Engineer: The binder covers a long, loop-rich stretch near the N-terminus of its target, along with an adjoining patch that includes the C-terminal end. The target is the co-chaperonin GroES from Lactobacillales.

Target sequence: MLKPLNERVIIQVQEEEEKTASGIVLPSAAKEKPQVGQVVAVADATDDYTPQVKVGDQVIFEKYAVSEIRYEGEDYLIIKEKDLTAVVE

Starting binder, a 94-residue minibinder: SSNRALMLTFIFEYEGEVEAAFFIFANGKVIVIYEDAKGEIKAKQREVDYKNHPEEALRTAFSVLSELMGVELDLDKYLEAFNENLDYLKEFVQ

Here is the predicted structure of the unmutated complex.
């Protein structure tokens, strides 16, 4: 397993089918879909860093903030924890 | 792997503003994400058996949306969108 350093988090996303159903009679403005993934690894705490997420958490993030990595046949995303938008409770 | 997800996007008008909800069905649960007219988000997840009980799972998703909005949505106003989403969910689980 990749071990993230420097306050980073490793995320996996699932392959996603998308469908839209509108509740509006008039045309609506486009809404961008959220990016959601599951945390699979978190950088170790240091004196200056206490992780706020844990393995298994569902998180929302911006696509532009991640780096893509393929490791041992699996696709992963790496992001600084501070660039996560939210944890889904 | 065969771990598939379905995202249902529901774009709607509430109190004169255009808002959105996203229902993500995967791994025996639904993640509900609500975006208000200002672009601020709230999210919550629930365990649901969408594979065996798709209508109940979708009703749960709308109930969670109501919780996130802090209101009780009148589903009769959105019946066409509800039925369309239900058809998508039924197709996904076949």
């Amino acid at each position: 397993m990749l071990k993230p350093l420097n306050e980073r988090v490793i995320i996996q996303v699932q392959e996603e089918e998308e469908k839209t159903a509108s509740g509006i009679v008039l045309p609506s403005a486009a809404k961008e879909k959220p990016q959601v993934g599951q945390v699979v690894a978190v950088a170790d705490a240091t004196d200056d860093y206490t992780p706020q997420v844990k393995v298994g958490d569902q998180v929302i993030f911006e696509k532009y903030a991640v780096s893509e990595i393929r490791y041992e046949g699996e696709d992963y995303l790496i992001i600084k924890e501070k660039d996560l938008t939210a944890v889904v409770e | 792997s065969s771990n598939r997800a379905l995202m249902l996007t529901f774009i709607f008008e509430y109190e004169g503003e255009v808002e959105a909800a996203f229902f993500i069905f995967a791994n025996g649960k639904v993640i509900v994400i609500y975006e208000d007219a200002k672009g601020e988000i709230k999210a919550k997840q629930r365990e649901v058996d969408y594979k065996n009980h798709p209508e109940e799972a979708l009703r749960t998703a709308f109930s969670v949306l109501s919780e996130l909005m802090g209101v009780e949505l009148d589903l009769d106003k959105y019946l066409e969108a509800f039925n369309e989403n239900l058809d998508y969910l039924k197709e996904f689980v076949q």

Analyst: Every structure and binding outcome here is a computed prediction, with no assay behind it. Each step makes replacements in the baseline, the best design so far.

Engineer: Binder Ala20 rests on target Lys31, and binder Ile33 on target Pro34 and Ile60. What happens to binding with A20L/I33R?

Analyst: It probably deteriorates sharply, and no reliable complex emerges. Arginine may put a charge into a hydrophobic contact, or leucine may crowd its neighbors, but their effects cannot be separated.

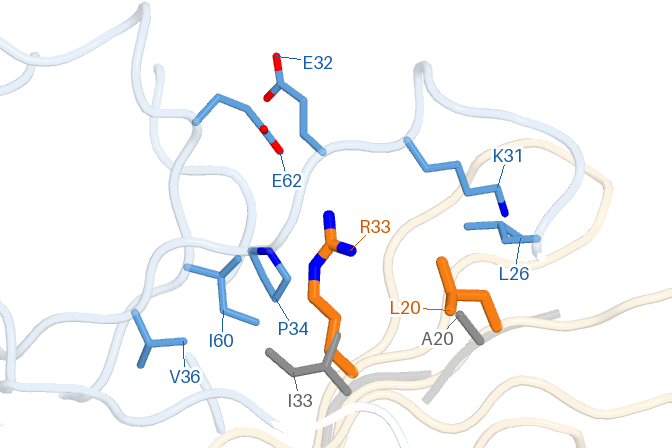
A20L/I33R near target Lys31, Pro34 and Ile60, with old side chains gray, new ones orange and target residues blue. Only one of the repeated predictions is pictured each time, with dashes for its possible hydrogen bonds; a bond that most other predictions lack is treated as absent in the text.

Engineer: Binder Gln45 lies against target Val88, hydrogen-bonds to its backbone, and pairs backbones with target Glu89. If Q45K were the only difference, would binding remain the same?

Analyst: Yes, it is predicted to stay about level, so the baseline stands. Lysine loses the bond to Val88 but lies against both residues and keeps the backbone pairing. That side-chain bond therefore seems replaceable.

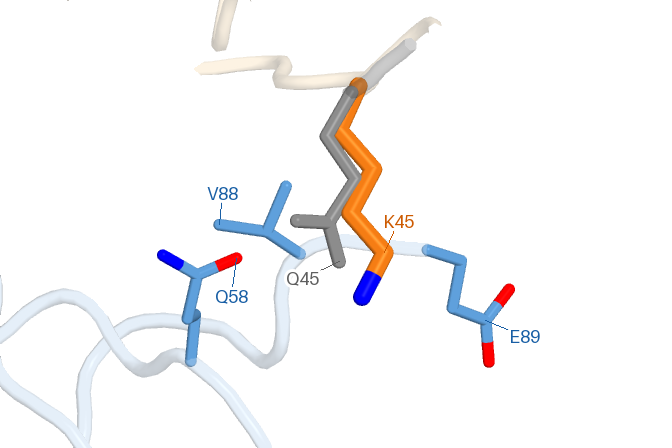
Q45K beside target Gln58, Val88 and Glu89.

Engineer: Binder Ile33 sits on target Pro34 and Ile60, while binder Phe92 grazes target Glu17. Does I33L/F92K leave binding unchanged?

Analyst: No, predicted binding falls steeply, with no dependable pose. Leucine favors strands less than isoleucine does, and lysine removes an aromatic ring from the second helix. Either could be responsible.

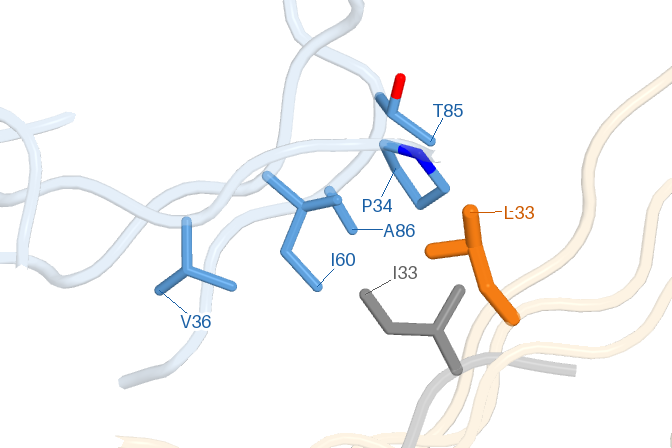
I33L near target Pro34, Val36 and Ile60.

Engineer: Binder Leu8 touches target Lys19, and binder Ile31 touches target Gln58 and Val88. What does L8W/I31S do?

Analyst: Binding probably deteriorates greatly, and the binder cannot be placed with confidence. Tryptophan may be too bulky, or serine too small and polar to cover Val88.

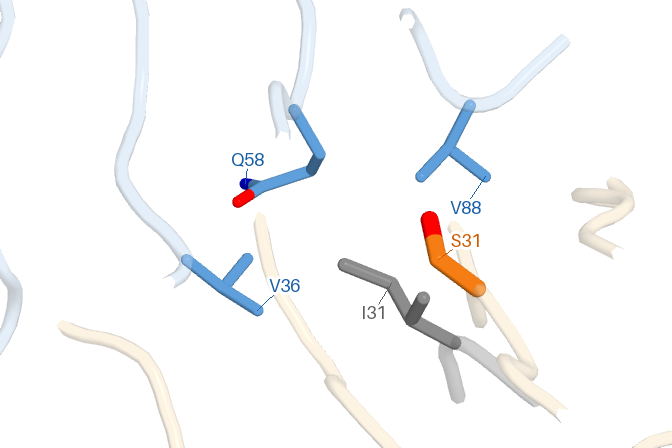
I31S near target Val36, Gln58 and Val88.

Engineer: Binder Glu84, in the second helix, leans on target Ala21. With E84D alone, would binding remain the same?

Analyst: No, it is expected to drop a long way, and the pose becomes uncertain. The charge is unchanged, so aspartate's shorter reach or poorer fit to a helix is the likelier cause.

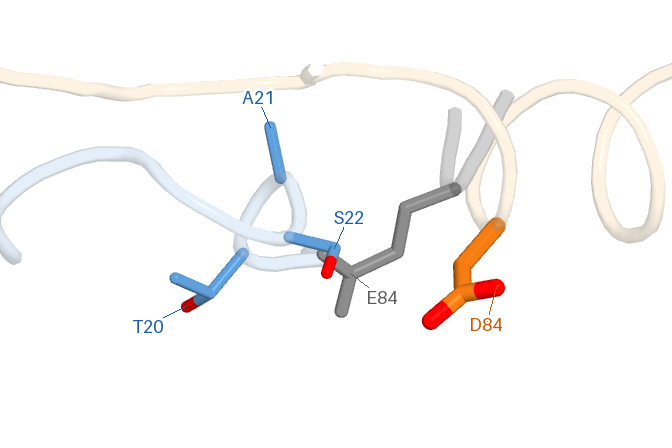
E84D near target Thr20, Ala21 and Ser22.

Engineer: Binder Glu13 brushes target Ile24, and binder Glu35 brushes target Lys31 and Glu32. Does E13A/E35K leave binding unchanged?

Analyst: No, computed binding goes far down, without a trustworthy pose. Such light contacts hardly explain that, though a new lysine near Lys31 could be repelled.

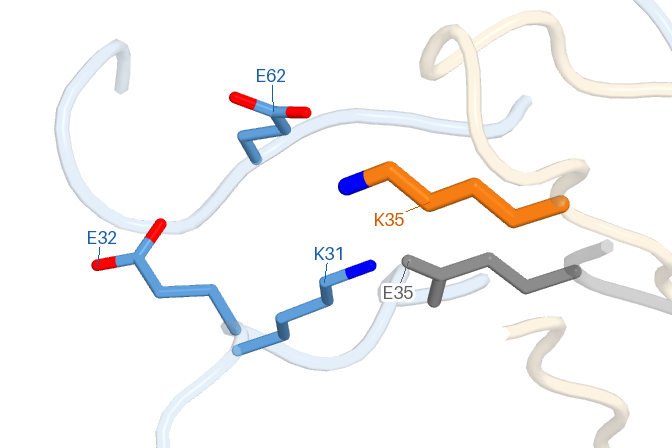
E35K near target Lys31, Glu32 and Glu62.

Engineer: Binder Phe12, in the first strand, only skims target Gly23 and Ile24. What happens with F12R?

Analyst: Binding probably deteriorates. Arginine still skims Ile24, but binder Ile11 loses its backbone bond to Gly23, and binder Thr9 shifts from target Thr20 to Glu18. The ring may help hold this strand in position.

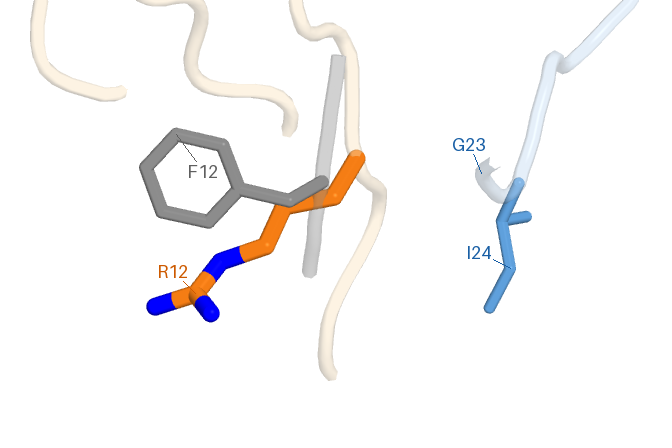
F12R beside target Gly23 and Ile24.

Engineer: Binder Phe92 makes only glancing contact with target Glu17. If F92L were the only difference, would binding remain the same?

Analyst: No, it is predicted to decrease. Leucine has no lasting target contact. Despite some new contacts elsewhere, binder Leu6 and Leu8 come off target Glu17 and Lys19, and the backbone bond to target Gly23 goes. Phe92 may support the first strand from within the binder.

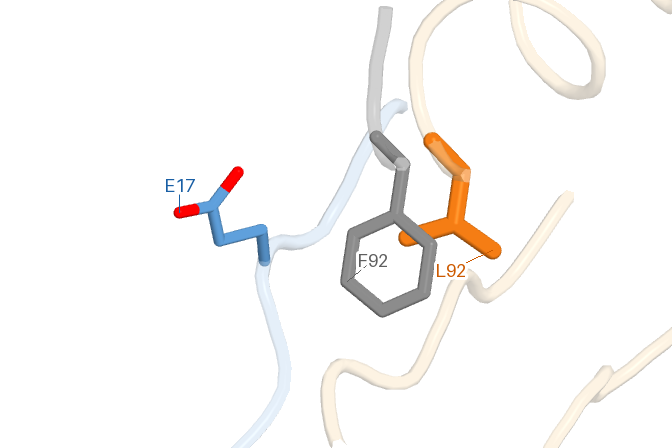
F92L near target Glu17.

Engineer: Binder Leu8 lies along target Lys19. Does L8K leave binding unchanged?

Analyst: No, predicted binding drops heavily, and no convincing complex forms. Leucine probably suits the hydrocarbon stem of Lys19 in both size and character, whereas lysine brings like charges together.

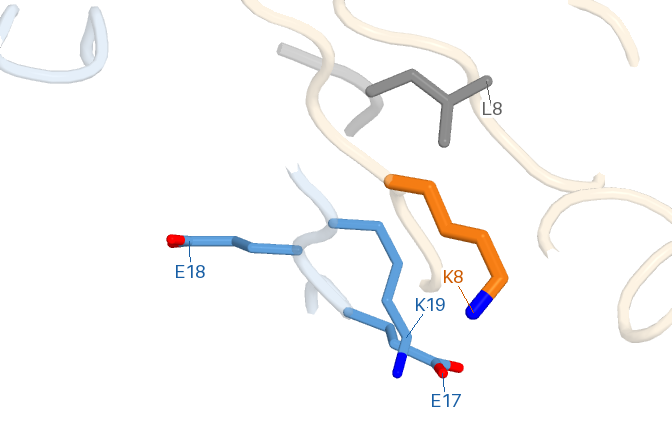
L8K, laid onto the earlier design's pose, near target Glu17, Glu18 and Lys19.

Engineer: Binder Gln45 has its hydrogen bonds to target Val88 and Glu89. What happens with Q45M?

Analyst: Binding probably deteriorates, and the pose is in doubt. Losing the side-chain bond is not enough to explain it, since lysine loses that too. This position may prefer a polar tip.

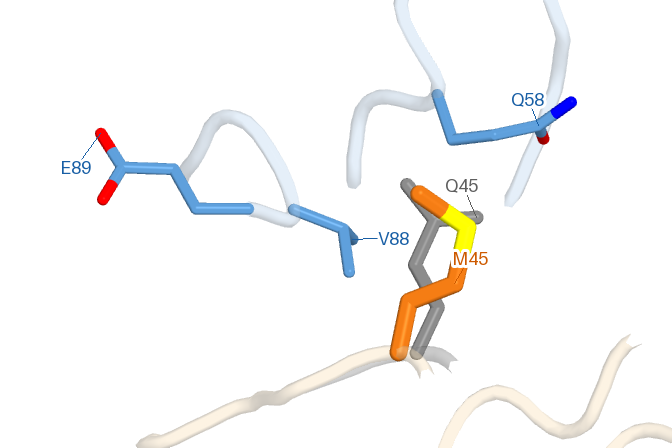
Q45M near target Gln58, Val88 and Glu89.

Engineer: Binder Ile24 sits on target Val36, while binder Lys29 has no consistent target contact. With I24V/K29F, would binding remain the same?

Analyst: No, a large decrease is expected, with no settled pose. Valine may fall short of Val36, or phenylalanine may disturb the binder's third strand. The pair leaves that open.

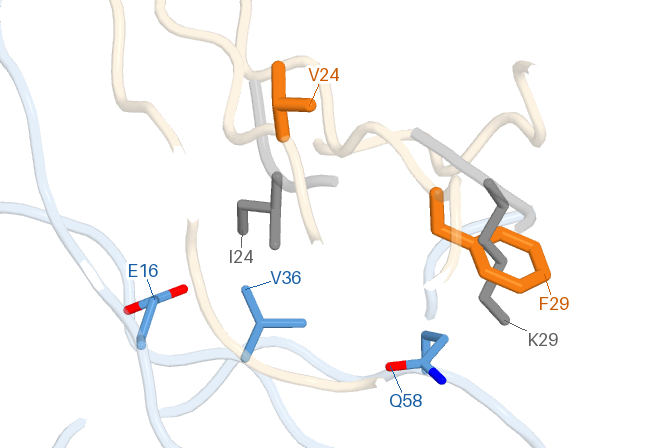
I24V/K29F, laid onto the earlier design's pose, near target Glu16, Val36 and Gln58.

Engineer: Binder Ile11 makes a backbone bond with target Gly23, and binder Val18 touches target Ile24. Does I11E/V18A leave binding unchanged?

Analyst: No, predicted binding goes up, and this becomes the baseline. Glu11 keeps the Gly23 bond, adds a backbone bond to target Ala21, lies on target Thr20 and Ser22, and hydrogen-bonds to Ser22 and Ser28. Ala18 meets target Leu26, while binder Glu13 now covers target Ile24. A carboxylate suits serine hydroxyls, and alanine may give the loop room, but neither replacement can take the credit alone.

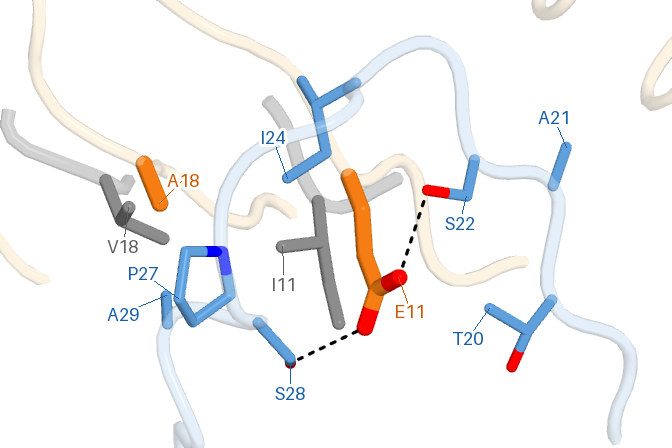
I11E/V18A among target Thr20, Ala21, Ser22, Ile24 and Ser28.

Engineer: Binder Asn85, in the second helix, just reaches target Ala21. What happens with N85L?

Analyst: Binding probably deteriorates by a wide margin. Leucine does settle on Ala21, and some other contacts form. However, binder Asn3, Ala5 and Met7 lose contacts with target Gln14, Glu16 and Pro34, respectively. The local gain may come at the cost of shifting the wider interface.

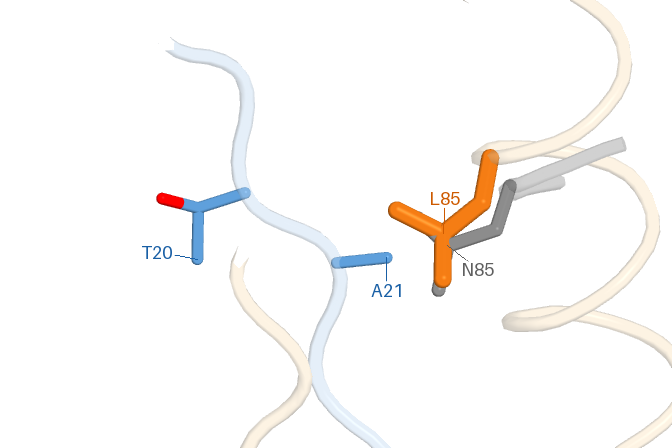
N85L beside target Thr20 and Ala21.

Engineer: Binder Ile24, in the second strand, rests against target Val36. If I24Y were the only difference, would binding remain the same?

Analyst: No, it is predicted to increase, and the replacement joins I11E/V18A in the baseline. Tyrosine keeps Val36 and also reaches target Glu16, while binder Phe22 gains contact with target Glu32. A long ring with a polar tip plausibly suits a hydrophobic spot bordered by charge.

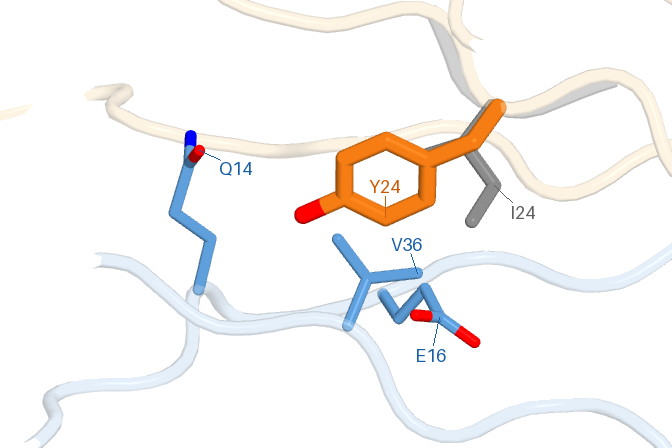
I24Y near target Gln14, Glu16 and Val36.

Engineer: Binder Ile41, in the fourth strand, now touches target Thr85. Does I41P leave binding unchanged?

Analyst: Yes, the prediction is about unchanged, and the baseline keeps isoleucine. Proline touches Thr85 too. It often disrupts strands, so this position may need little more than a compact nonpolar contact.

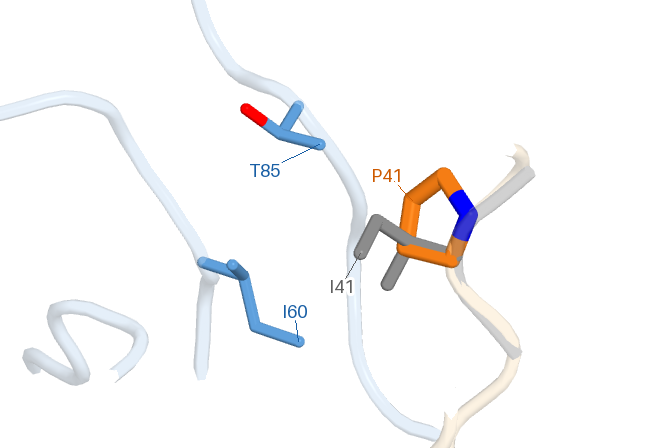
I41P near target Ile60 and Thr85.

Engineer: Binder Glu84 still leans on target Ala21. What happens with E84M?

Analyst: Binding probably stays level, so glutamate remains. Methionine makes the same contact. Alongside the aspartate result on the earlier baseline, this suggests that a long, helix-friendly side chain matters more than charge.

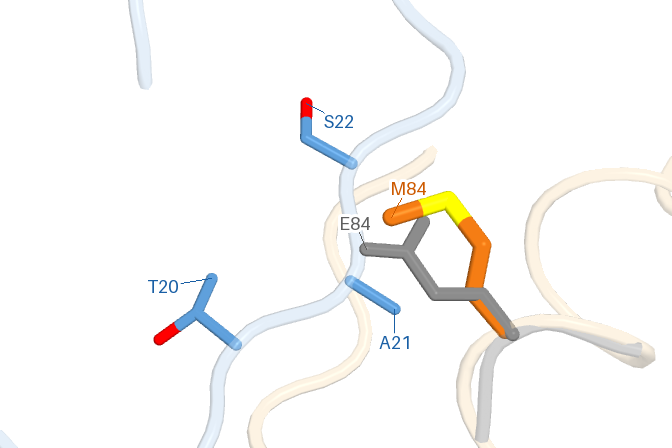
E84M near target Thr20, Ala21 and Ser22.

Engineer: Binder Leu8 contacts target Lys19. With L8Y alone, would binding remain the same?

Analyst: No, it is expected to decrease. Tyrosine touches both Lys19 and target Ala21, and binder Leu6 and Phe92 also gain contacts, so the contacts do not explain the decline. A bulky ring may fit less comfortably than leucine.

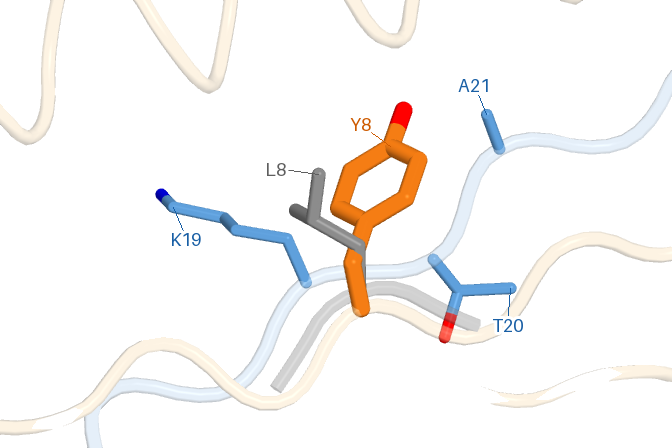
L8Y beside target Lys19, Thr20 and Ala21.

Engineer: Binder Tyr88, in the second helix, also lies on target Lys19. Does Y88R leave binding unchanged?

Analyst: No, computed binding goes down. Arginine still touches Lys19, but binder Glu11 loses its backbone bond to target Ala21 and its packing against Ser22, and binder Ala18 leaves target Ala29. A positive charge beside Lys19 may unsettle the neighboring loop.

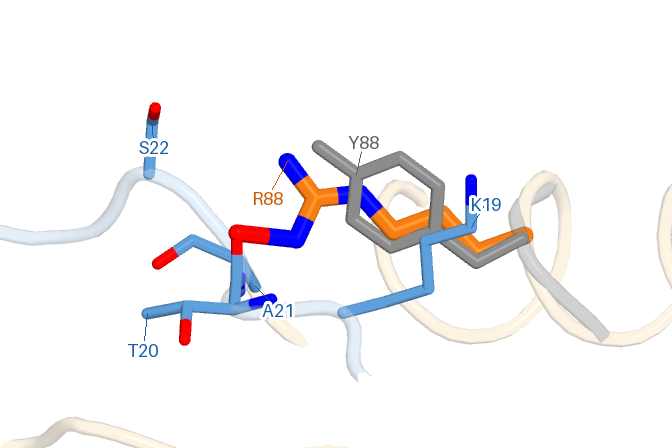
Y88R near target Lys19, Thr20, Ala21 and Ser22.

Engineer: Binder Leu6, in the first strand, rests on target Glu17. What happens with L6F?

Analyst: Binding probably stays level, and the baseline keeps leucine. Phenylalanine covers Glu17 and reaches target Lys19, so there seems to be room for a ring but little to gain from one.

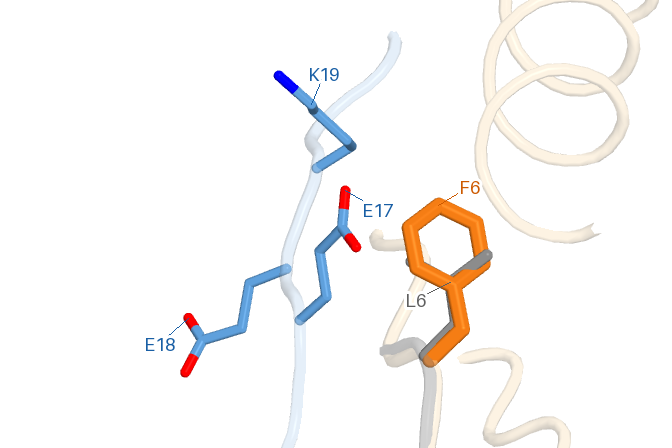
L6F beside target Glu17, Glu18 and Lys19.

Engineer: Which design comes out best overall?

Analyst: The one carrying I11E/V18A/I24Y. It is predicted to bind far better than the starting design, and its interface is modelled with confidence.

Final binder: SSNRALMLTFEFEYEGEAEAAFFYFANGKVIVIYEDAKGEIKAKQREVDYKNHPEEALRTAFSVLSELMGVELDLDKYLEAFNENLDYLKEFVQ

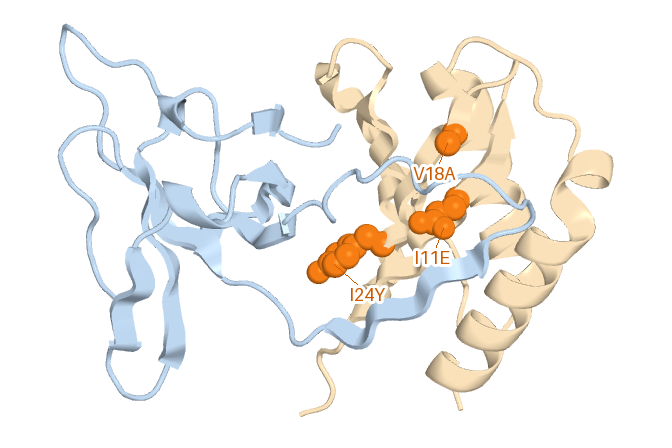
The whole final complex, with the target pale blue, the binder pale orange and side chains that differ from the start as orange spheres.

Engineer: So what does this target want from a binder?

Analyst: The predictions favor a strand that pairs with the target's backbone from Glu15 to Ala21, here through binder Ala5, Met7, Thr9 and Glu11. Binder Arg4 adds a salt bridge to target Glu17. Around target Lys19, they favor uncharged cover from leucine at binder position 8 and tyrosine at 88. Beside the target's serine-bearing loop, they favor glutamate at 11 together with alanine at 18.

On the adjoining patch, tyrosine at binder position 24 spans target Glu16 and Val36. Binder Phe22, Ile31 and Ile33 provide hydrophobic cover for target Pro34, Val88 and Ile60, although none was replaced on its own. Binder position 45 appears to need a long side chain with a polar end, and 84 a long one with or without charge. Positions 6 and 41 tolerate the alternatives tried.

The predictions argue against positive charge near target Lys19, a large ring at binder position 8, aspartate at 84 and leucine at 85. They also favor keeping binder Phe12 and Phe92, which hardly touch the target but may hold the pairing strand in place.